# Refining a minibinder against THEM4

The starting design is a 73-residue minibinder that drapes three helices and their connecting loops across the strands and loops of its target, acyl-coenzyme A thioesterase THEM4.

Target sequence: MLEYEDNICFACGQENEVGLKIKLKFDDDTKTAYGEFTAHEMLEGVPNIIHSGIVATLLDETMVTVNKYLEVMAITSELTIRYLQPAFIGENLYIRGWFVKKSKRVIENRAEIENEMGKIVARAKGKYIEVDEIPQPE

Starting binder: RERLSWEEFQRLMEEVPRQTAREEAETRARLAAAGQANRDPFAPEMKGPDGSGADNSPAQVEARRARRRALFQ

Predicted structure:
Amino acid sequence: MLEYEDNICFACGQENEVGLKIKLKFDDDTKTAYGEFTAHEMLEGVPNIIHSGIVATLLDETMVTVNKYLEVMAITSELTIRYLQPAFIGENLYIRGWFVKKSKRVIENRAEIENEMGKIVARAKGKYIEVDEIPQPE
Amino acid sequence: RERLSWEEFQRLMEEVPRQTAREEAETRARLAAAGQANRDPFAPEMKGPDGSGADNSPAQVEARRARRRALFQ
């Protein structure tokens, strides 16, 4: 897995006190990152429903994790998200993201979130640009 | 290969949406040819690597629950 300092990443950083602390595993056979997440009430958008931006963060970080396991440093260029059902506070969610293809420096991954009933609550397609190093401010 | 310049990175950031638009147009053409022009071009091609479908039909819900048991244990 590609390693760089992301200890305070809002999504996966285990040292970020206000972060989501998402933990993901990887299946080499299917090139799939996967994990579980249960949102506490402070992640509310409309009452009792997880903020759609948090759902987007779960989807994006899962696809970023695919890139890390494929040893690619990449920056998110585009996210396309379909919200199919509400994601509720306190509900256990199952998250998957997988590699689709890479053409030169552009990577396409896809991700989905399903609830305990087995229904898909959201889907995403992400495009990522491979970089040689983490960009720095000029 | 050459190192990626900042200018080339910015060009790629601008090109990615154009690539996406072309891919979407191709998908819309396939759907139209199949008599499915009203379908969201994002949805029909979202099969996972294990071949499970992308909708919430009872059959797909059951397939996903079975896949979840194998993967998440």

Helix 1 lies along target I75, S77, K127 and I129. Helix 2 and the following loop cover target R82, W98 and R123, while helix 3 follows the target's E114 to I120 stretch. All structures and binding effects here are computed estimates, untested by experiment.

Each design alters the parent sequence, meaning the best one so far, and its changes carry forward only if predicted binding improves.

## 1. T20I + R64P

Binder T20 hydrogen-bonds to target E78 and K127. Binder R64 rests against target E114 and I120 and bonds to the G118 backbone. When it comes to this pair, predicted binding gets far worse.

No reliable bound arrangement emerges. Isoleucine lacks threonine's hydroxyl and proline may disrupt helix 3, so either could be responsible.

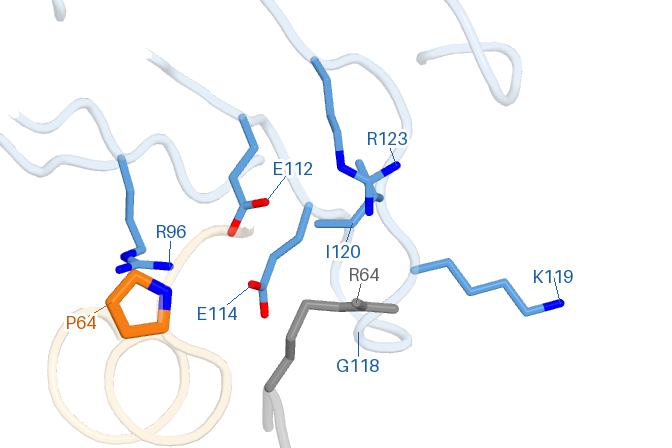
R64P is laid onto the parent's pose near target E114, G118 and I120, with the old side chain gray, the new one orange and target residues blue. Dashes in these pictures mark polar contacts in a single prediction; a bond that most other predictions lack is treated as absent in the text.

## 2. M46R

Binder M46, in a loop, lies against target W98, R110 and R123. Predicted affinity after this change is about the same.

Arginine finds no lasting partner, perhaps repelled by the target's arginines, while binder P44 now meets target R123. The methionine's contacts appear dispensable.

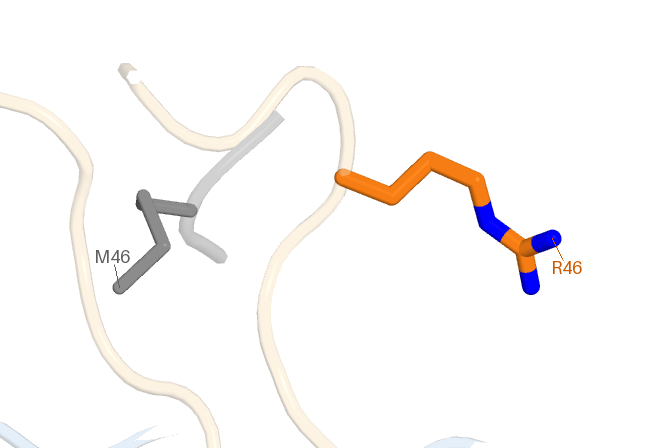
M46R is shown with the parent laid onto the new pose.

## 3. V16H

Binder V16, in helix 1, nestles among target S77, E78, V106, K127 and I129. With V16H, the binder's modeled affinity falls sharply.

The binder can no longer be placed with confidence. A larger, polar ring probably cannot fit the space that valine fills.

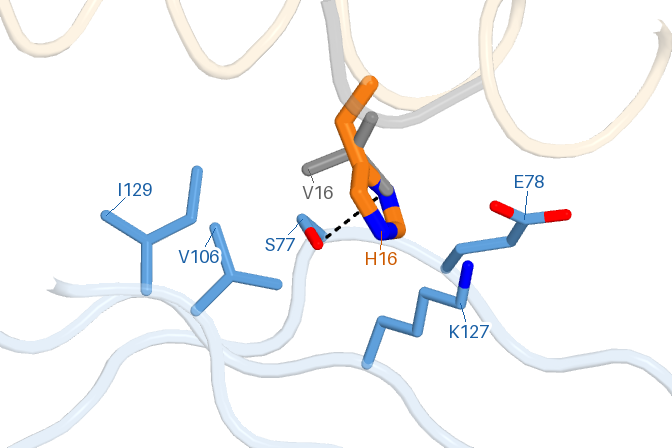
V16H is shown among target S77, E78, V106, K127 and I129.

## 4. V61I

Binder V61, in helix 3, touches target G118 and K119. When it comes to V61I, predicted binding stays about where it was.

Isoleucine keeps both contacts, suggesting that this loop surface has room for an extra carbon but little use for it.

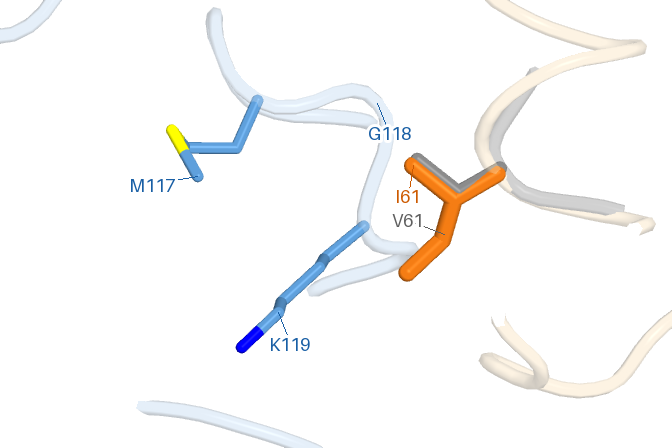
V61I is shown beside target M117, G118 and K119.

## 5. R64D

Binder R64 lies against target E114 and I120, bonds to the G118 backbone and sits near the positive target R123. Computed affinity after the charge reversal is reduced.

Aspartate holds none of these contacts, and the binder shifts. It is probably too short to reach the backbone, and target E114 may repel it.

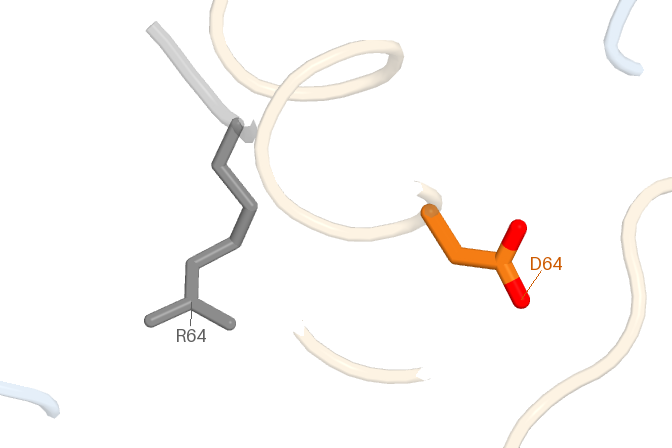
R64D is shown with the parent superimposed on the new pose.

## 6. F9M + N56E

Binder F9 covers target I75, I129 and V131. Binder N56 touches target K119 and hydrogen-bonds to the I120 backbone. With both changes, predicted affinity falls.

Methionine retains only target I75, and glutamate makes no stable contact. Poorer hydrophobic coverage, the missing hydrogen bond or both could explain the loss.

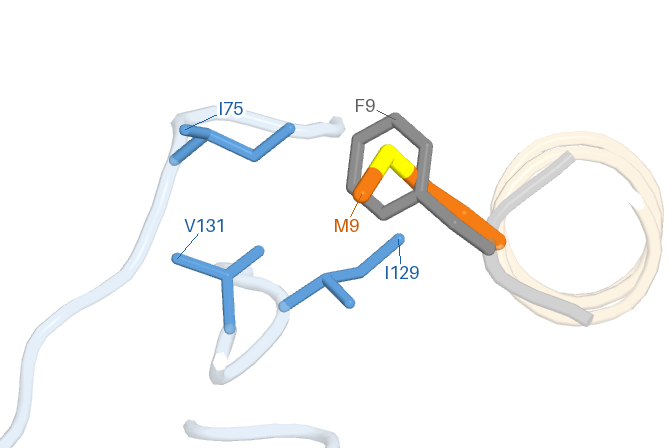
F9M is shown against target I75, I129 and V131.

## 7. L4M

Binder L4 touches target R105 and V131, and its backbone bonds to target D132. When it comes to L4M, modeled binding holds roughly steady.

Methionine keeps target R105 and trades V131 for I129. The backbone bond disappears, as does binder R1's salt bridge to target E130, so this end of the binder seems forgiving.

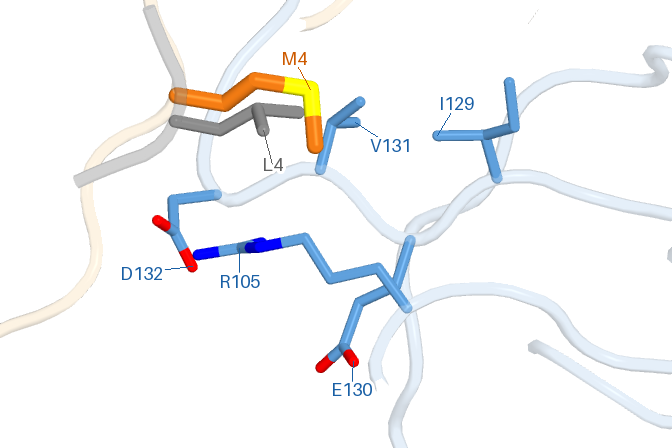
L4M is shown near target R105, I129, V131 and D132.

## 8. T20S + A43D

Binder T20 leans on target E78 and hydrogen-bonds to it and K127, while binder A43, in helix 2, has no consistent partner. Predicted affinity after these changes is improved, and this design becomes the parent sequence.

Serine preserves the hydrogen bonds, and aspartate forms a salt bridge with target R123. Binder W6 also meets target Q136 and P137, though it did so without benefit in designs 4 and 7. An acid facing this basic patch is a plausible cause, but neither change is tested alone.

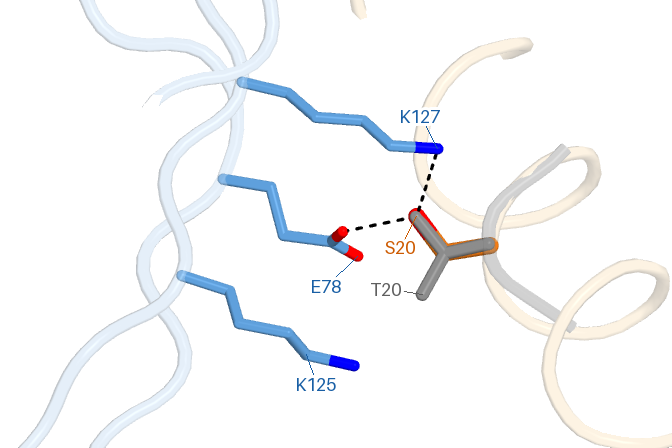
T20S is shown with target E78, K125 and K127.

## 9. P17Y + N56Y

Binder P17 only grazes target E78, while binder N56 meets target K119 and the I120 backbone. With the two tyrosines, expected affinity falls.

Binder Y17 stays peripheral. Binder Y56 abandons the backbone bond to engage target R123, and W6 leaves the target's tail. The exchange at position 56 may be a poor one, although P17Y could also contribute.

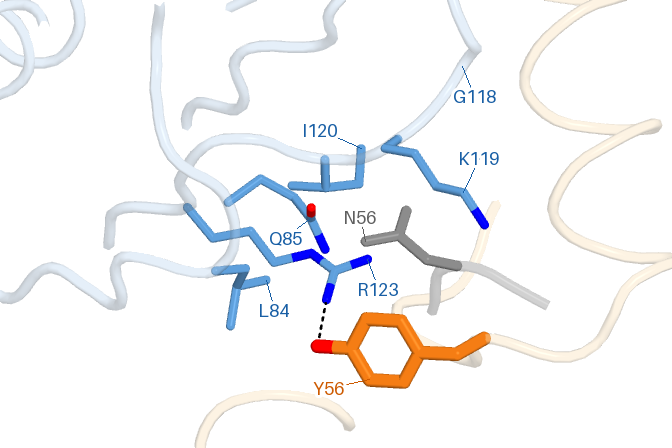
N56Y is shown near target K119, I120 and R123.

## 10. M46W

In the current parent, binder M46 touches target W98, R110 and R123 through K125. When it comes to M46W, predicted binding hardly moves.

Tryptophan keeps most of this surface and hydrogen-bonds to target E112, but binder E45 loses its links to target R110 and K125. Gains and losses may cancel.

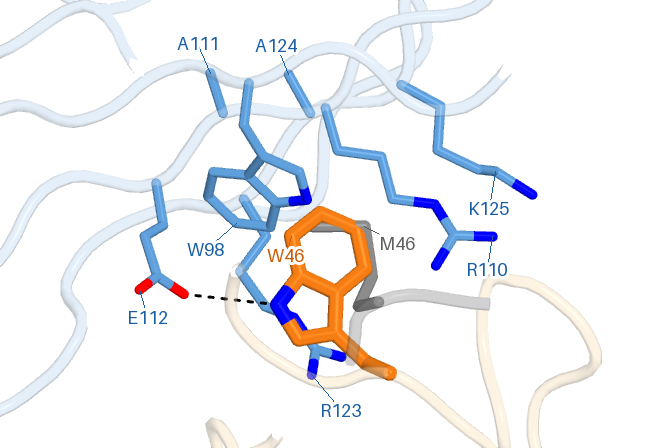
M46W is shown among target W98, R110, E112 and R123.

## 11. Q19K

Binder Q19 just brushes target V106, E108 and K127. Computed affinity after Q19K is essentially unchanged.

Lysine merely skims target S103 and K127 and forms no salt bridge with E108. The position is probably too peripheral for its charge to matter.

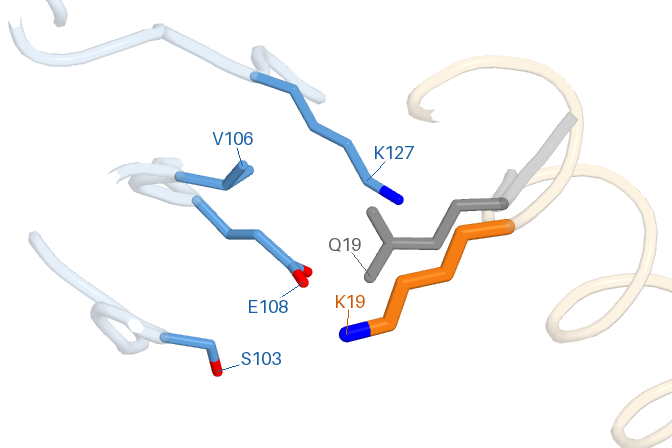
Q19K is shown near target S103, V106, E108 and K127.

## 12. R64Q

Binder R64 still contacts target E114, I120 and the G118 backbone. With R64Q, predicted affinity stays about level.

Glutamate keeps the hydrogen bond to target G118 and the contact with I120. Set beside the aspartate result, this suggests that reach and a hydrogen-bond donor matter more than positive charge.

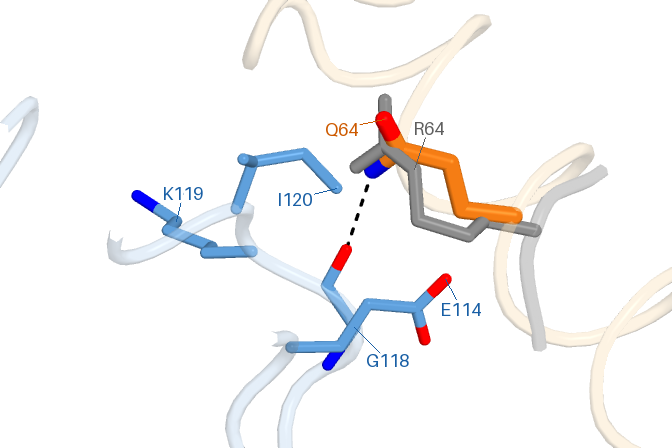
R64Q is shown beside target E114, G118 and I120.

## 13. A54N

Binder A54, in a loop, rests against target R123. When it comes to A54N, modeled binding remains much the same.

Asparagine keeps that contact and adds a hydrogen bond through its backbone. Alanine can make such a bond too, so the larger side chain seems to offer little.

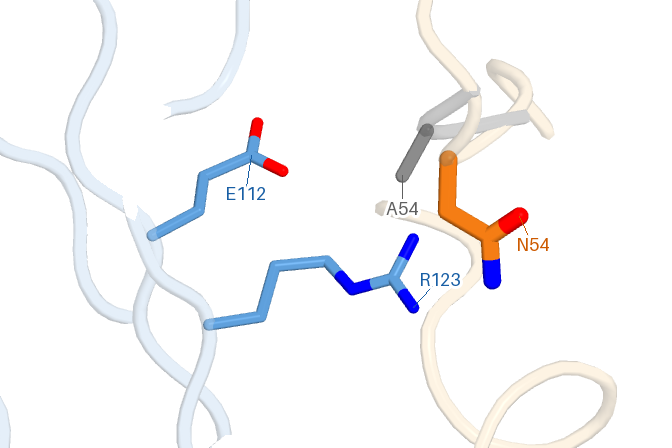
A54N is shown with target E112 and R123.

## 14. M46F + R68F

Binder M46 covers the patch around target W98 and R123. Binder R68 touches target Y94, forms a salt bridge with E114 and bonds to the N115 and E116 backbones. Predicted affinity after both changes is about the same.

Binder F46 extends onto target A111 and E112. Binder F68 gives up the polar links and settles against target Y34, Y94, I95 and R96. Aromatic packing at either site may make up for those links.

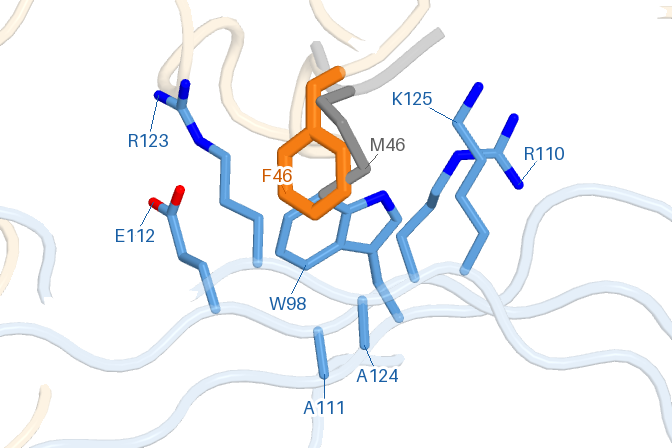
M46F is shown among target W98, R110, A111, E112 and R123.

## 15. D40L + N56Q

Binder D40 forms a salt bridge with target R82, and binder N56 engages target K119 and the I120 backbone. With this pair, computed affinity falls.

Glutamine preserves asparagine's contacts, whereas leucine loses the salt bridge. Binder D43 also parts from target R123. Lost charge pairing is the likelier cause, though the longer glutamine might displace the loop.

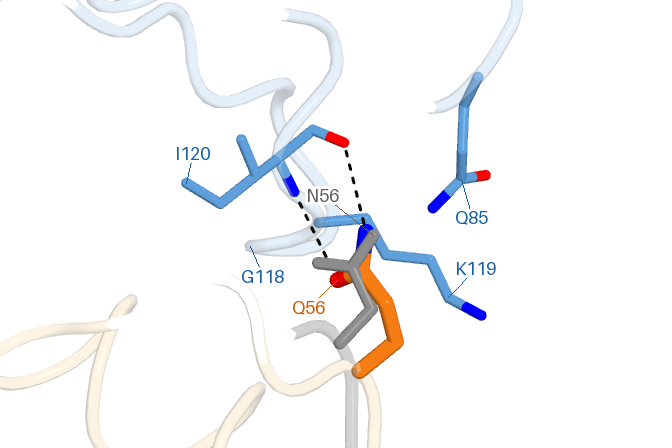
N56Q is shown near target Q85, K119 and I120.

## 16. P44V

Binder P44, in helix 2, makes no persistent contact with the target. When it comes to P44V, predicted binding gets better, and the change joins the parent sequence.

Valine has no regular partner either, so direct contacts do not explain the gain. Replacing the rigid proline may let the following loop settle: binder S52 now touches target W98, and binder G53 bonds to target E112. Both contacts also appeared without benefit in design 11, however.

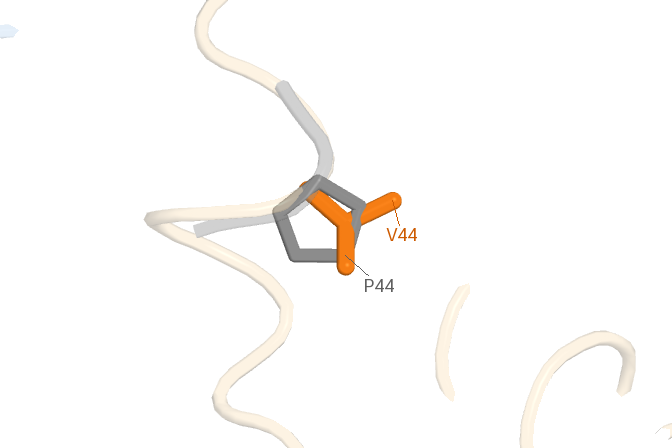
P44V is shown with no target residue near enough to draw.

## 17. A54R

Binder A54 now hydrogen-bonds through its backbone to target R123. Expected affinity after A54R is reduced.

Arginine keeps the bond but presses its charge against target R123, and the loop contacts of binder S52 and G53 vanish. Since neutral asparagine was tolerated, charge repulsion is a reasonable explanation.

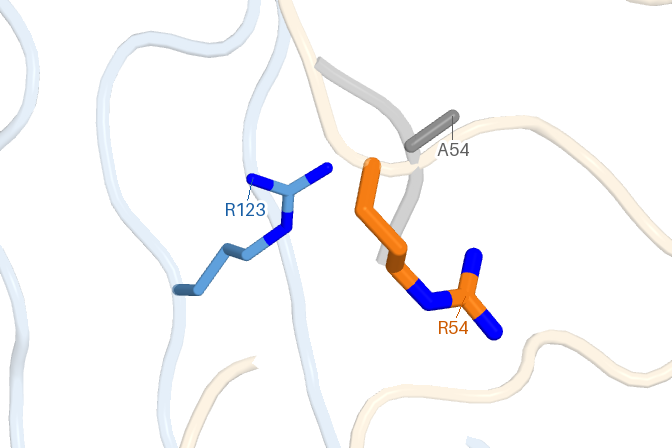
A54R is shown next to target R123.

## 18. F42S

Binder F42 spreads across target T80, R82, R123, A124 and K125. With F42S, predicted affinity falls steeply.

Serine manages only a hydrogen bond to target R82, and binder M46 slips away from target W98 and R110. The ring probably anchors this region by lying against the nonpolar stems of the basic side chains.

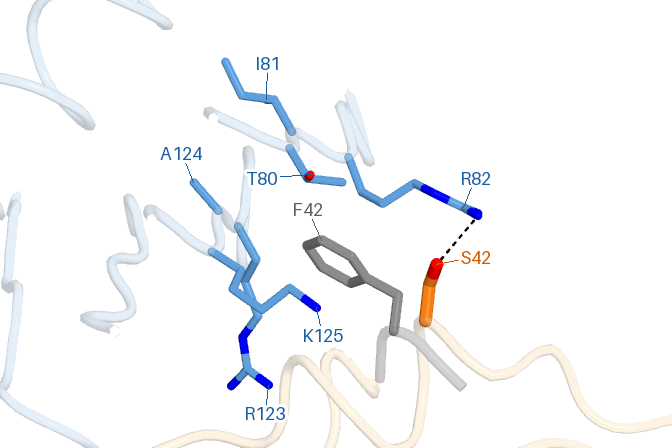
F42S is shown among target T80, R82, R123 and K125.

## 19. L4I + R68P

Binder L4 meets target R105 and D132, while binder R68 engages target Y94 and E114 through E116. When it comes to these changes, modeled binding gets worse.

Isoleucine keeps leucine's contacts and adds target V131. Proline loses all of arginine's and may distort helix 3, making it the likelier cause, though it is not tested alone.

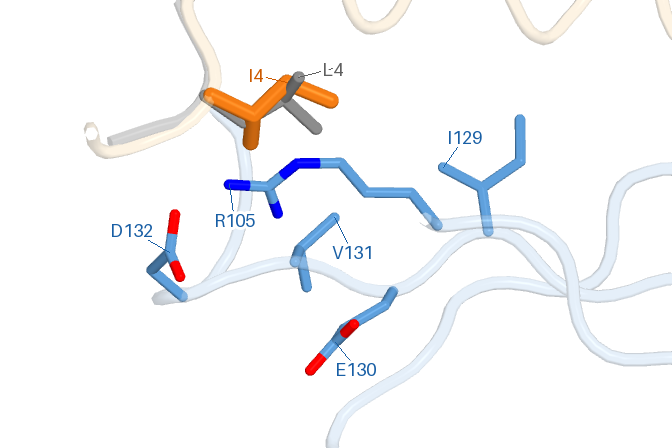
L4I is shown near target R105, V131 and D132.

## The resulting binder

The best design overall is design 16, which carries T20S + A43D + P44V. It is predicted to bind far better than the starting design, and its interface is modeled with confidence.

Final binder: RERLSWEEFQRLMEEVPRQSAREEAETRARLAAAGQANRDPFDVEMKGPDGSGADNSPAQVEARRARRRALFQ

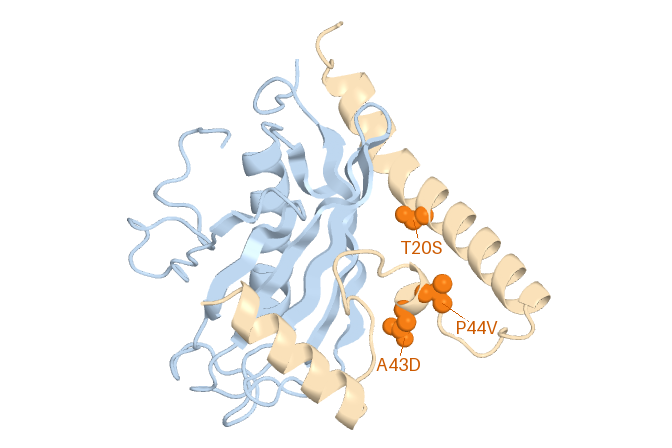
The whole final complex is shown with the target pale blue, the binder pale orange and the side chains that differ from the start as orange spheres.

## What this target wants from a binder

The predictions favor two hydrophobic anchors on the binder: a compact valine at 16 and an aromatic ring at 42. A small hydroxyl side chain at 20 suits target E78 and K127, and acids at binder positions 40 and 43 complement target R82 and R123. Those polar preferences rest on paired changes, as does the case for keeping binder F9 and N56. Valine is favored over proline at 44, even without a direct contact.

In helix 3, the models prefer a long hydrogen-bond donor at 64, either arginine or glutamine. Position 68 accepts arginine or, alongside M46F, phenylalanine. Binder positions 4, 19, 46 and 61 tolerate the single changes tried but gain nothing in predicted affinity.

The predictions argue against a bulky polar residue at 16, a small one at 42, positive charge at 54 and aspartate at 64. Proline within helix 3 also looks best avoided, since both paired designs containing it lose modeled affinity.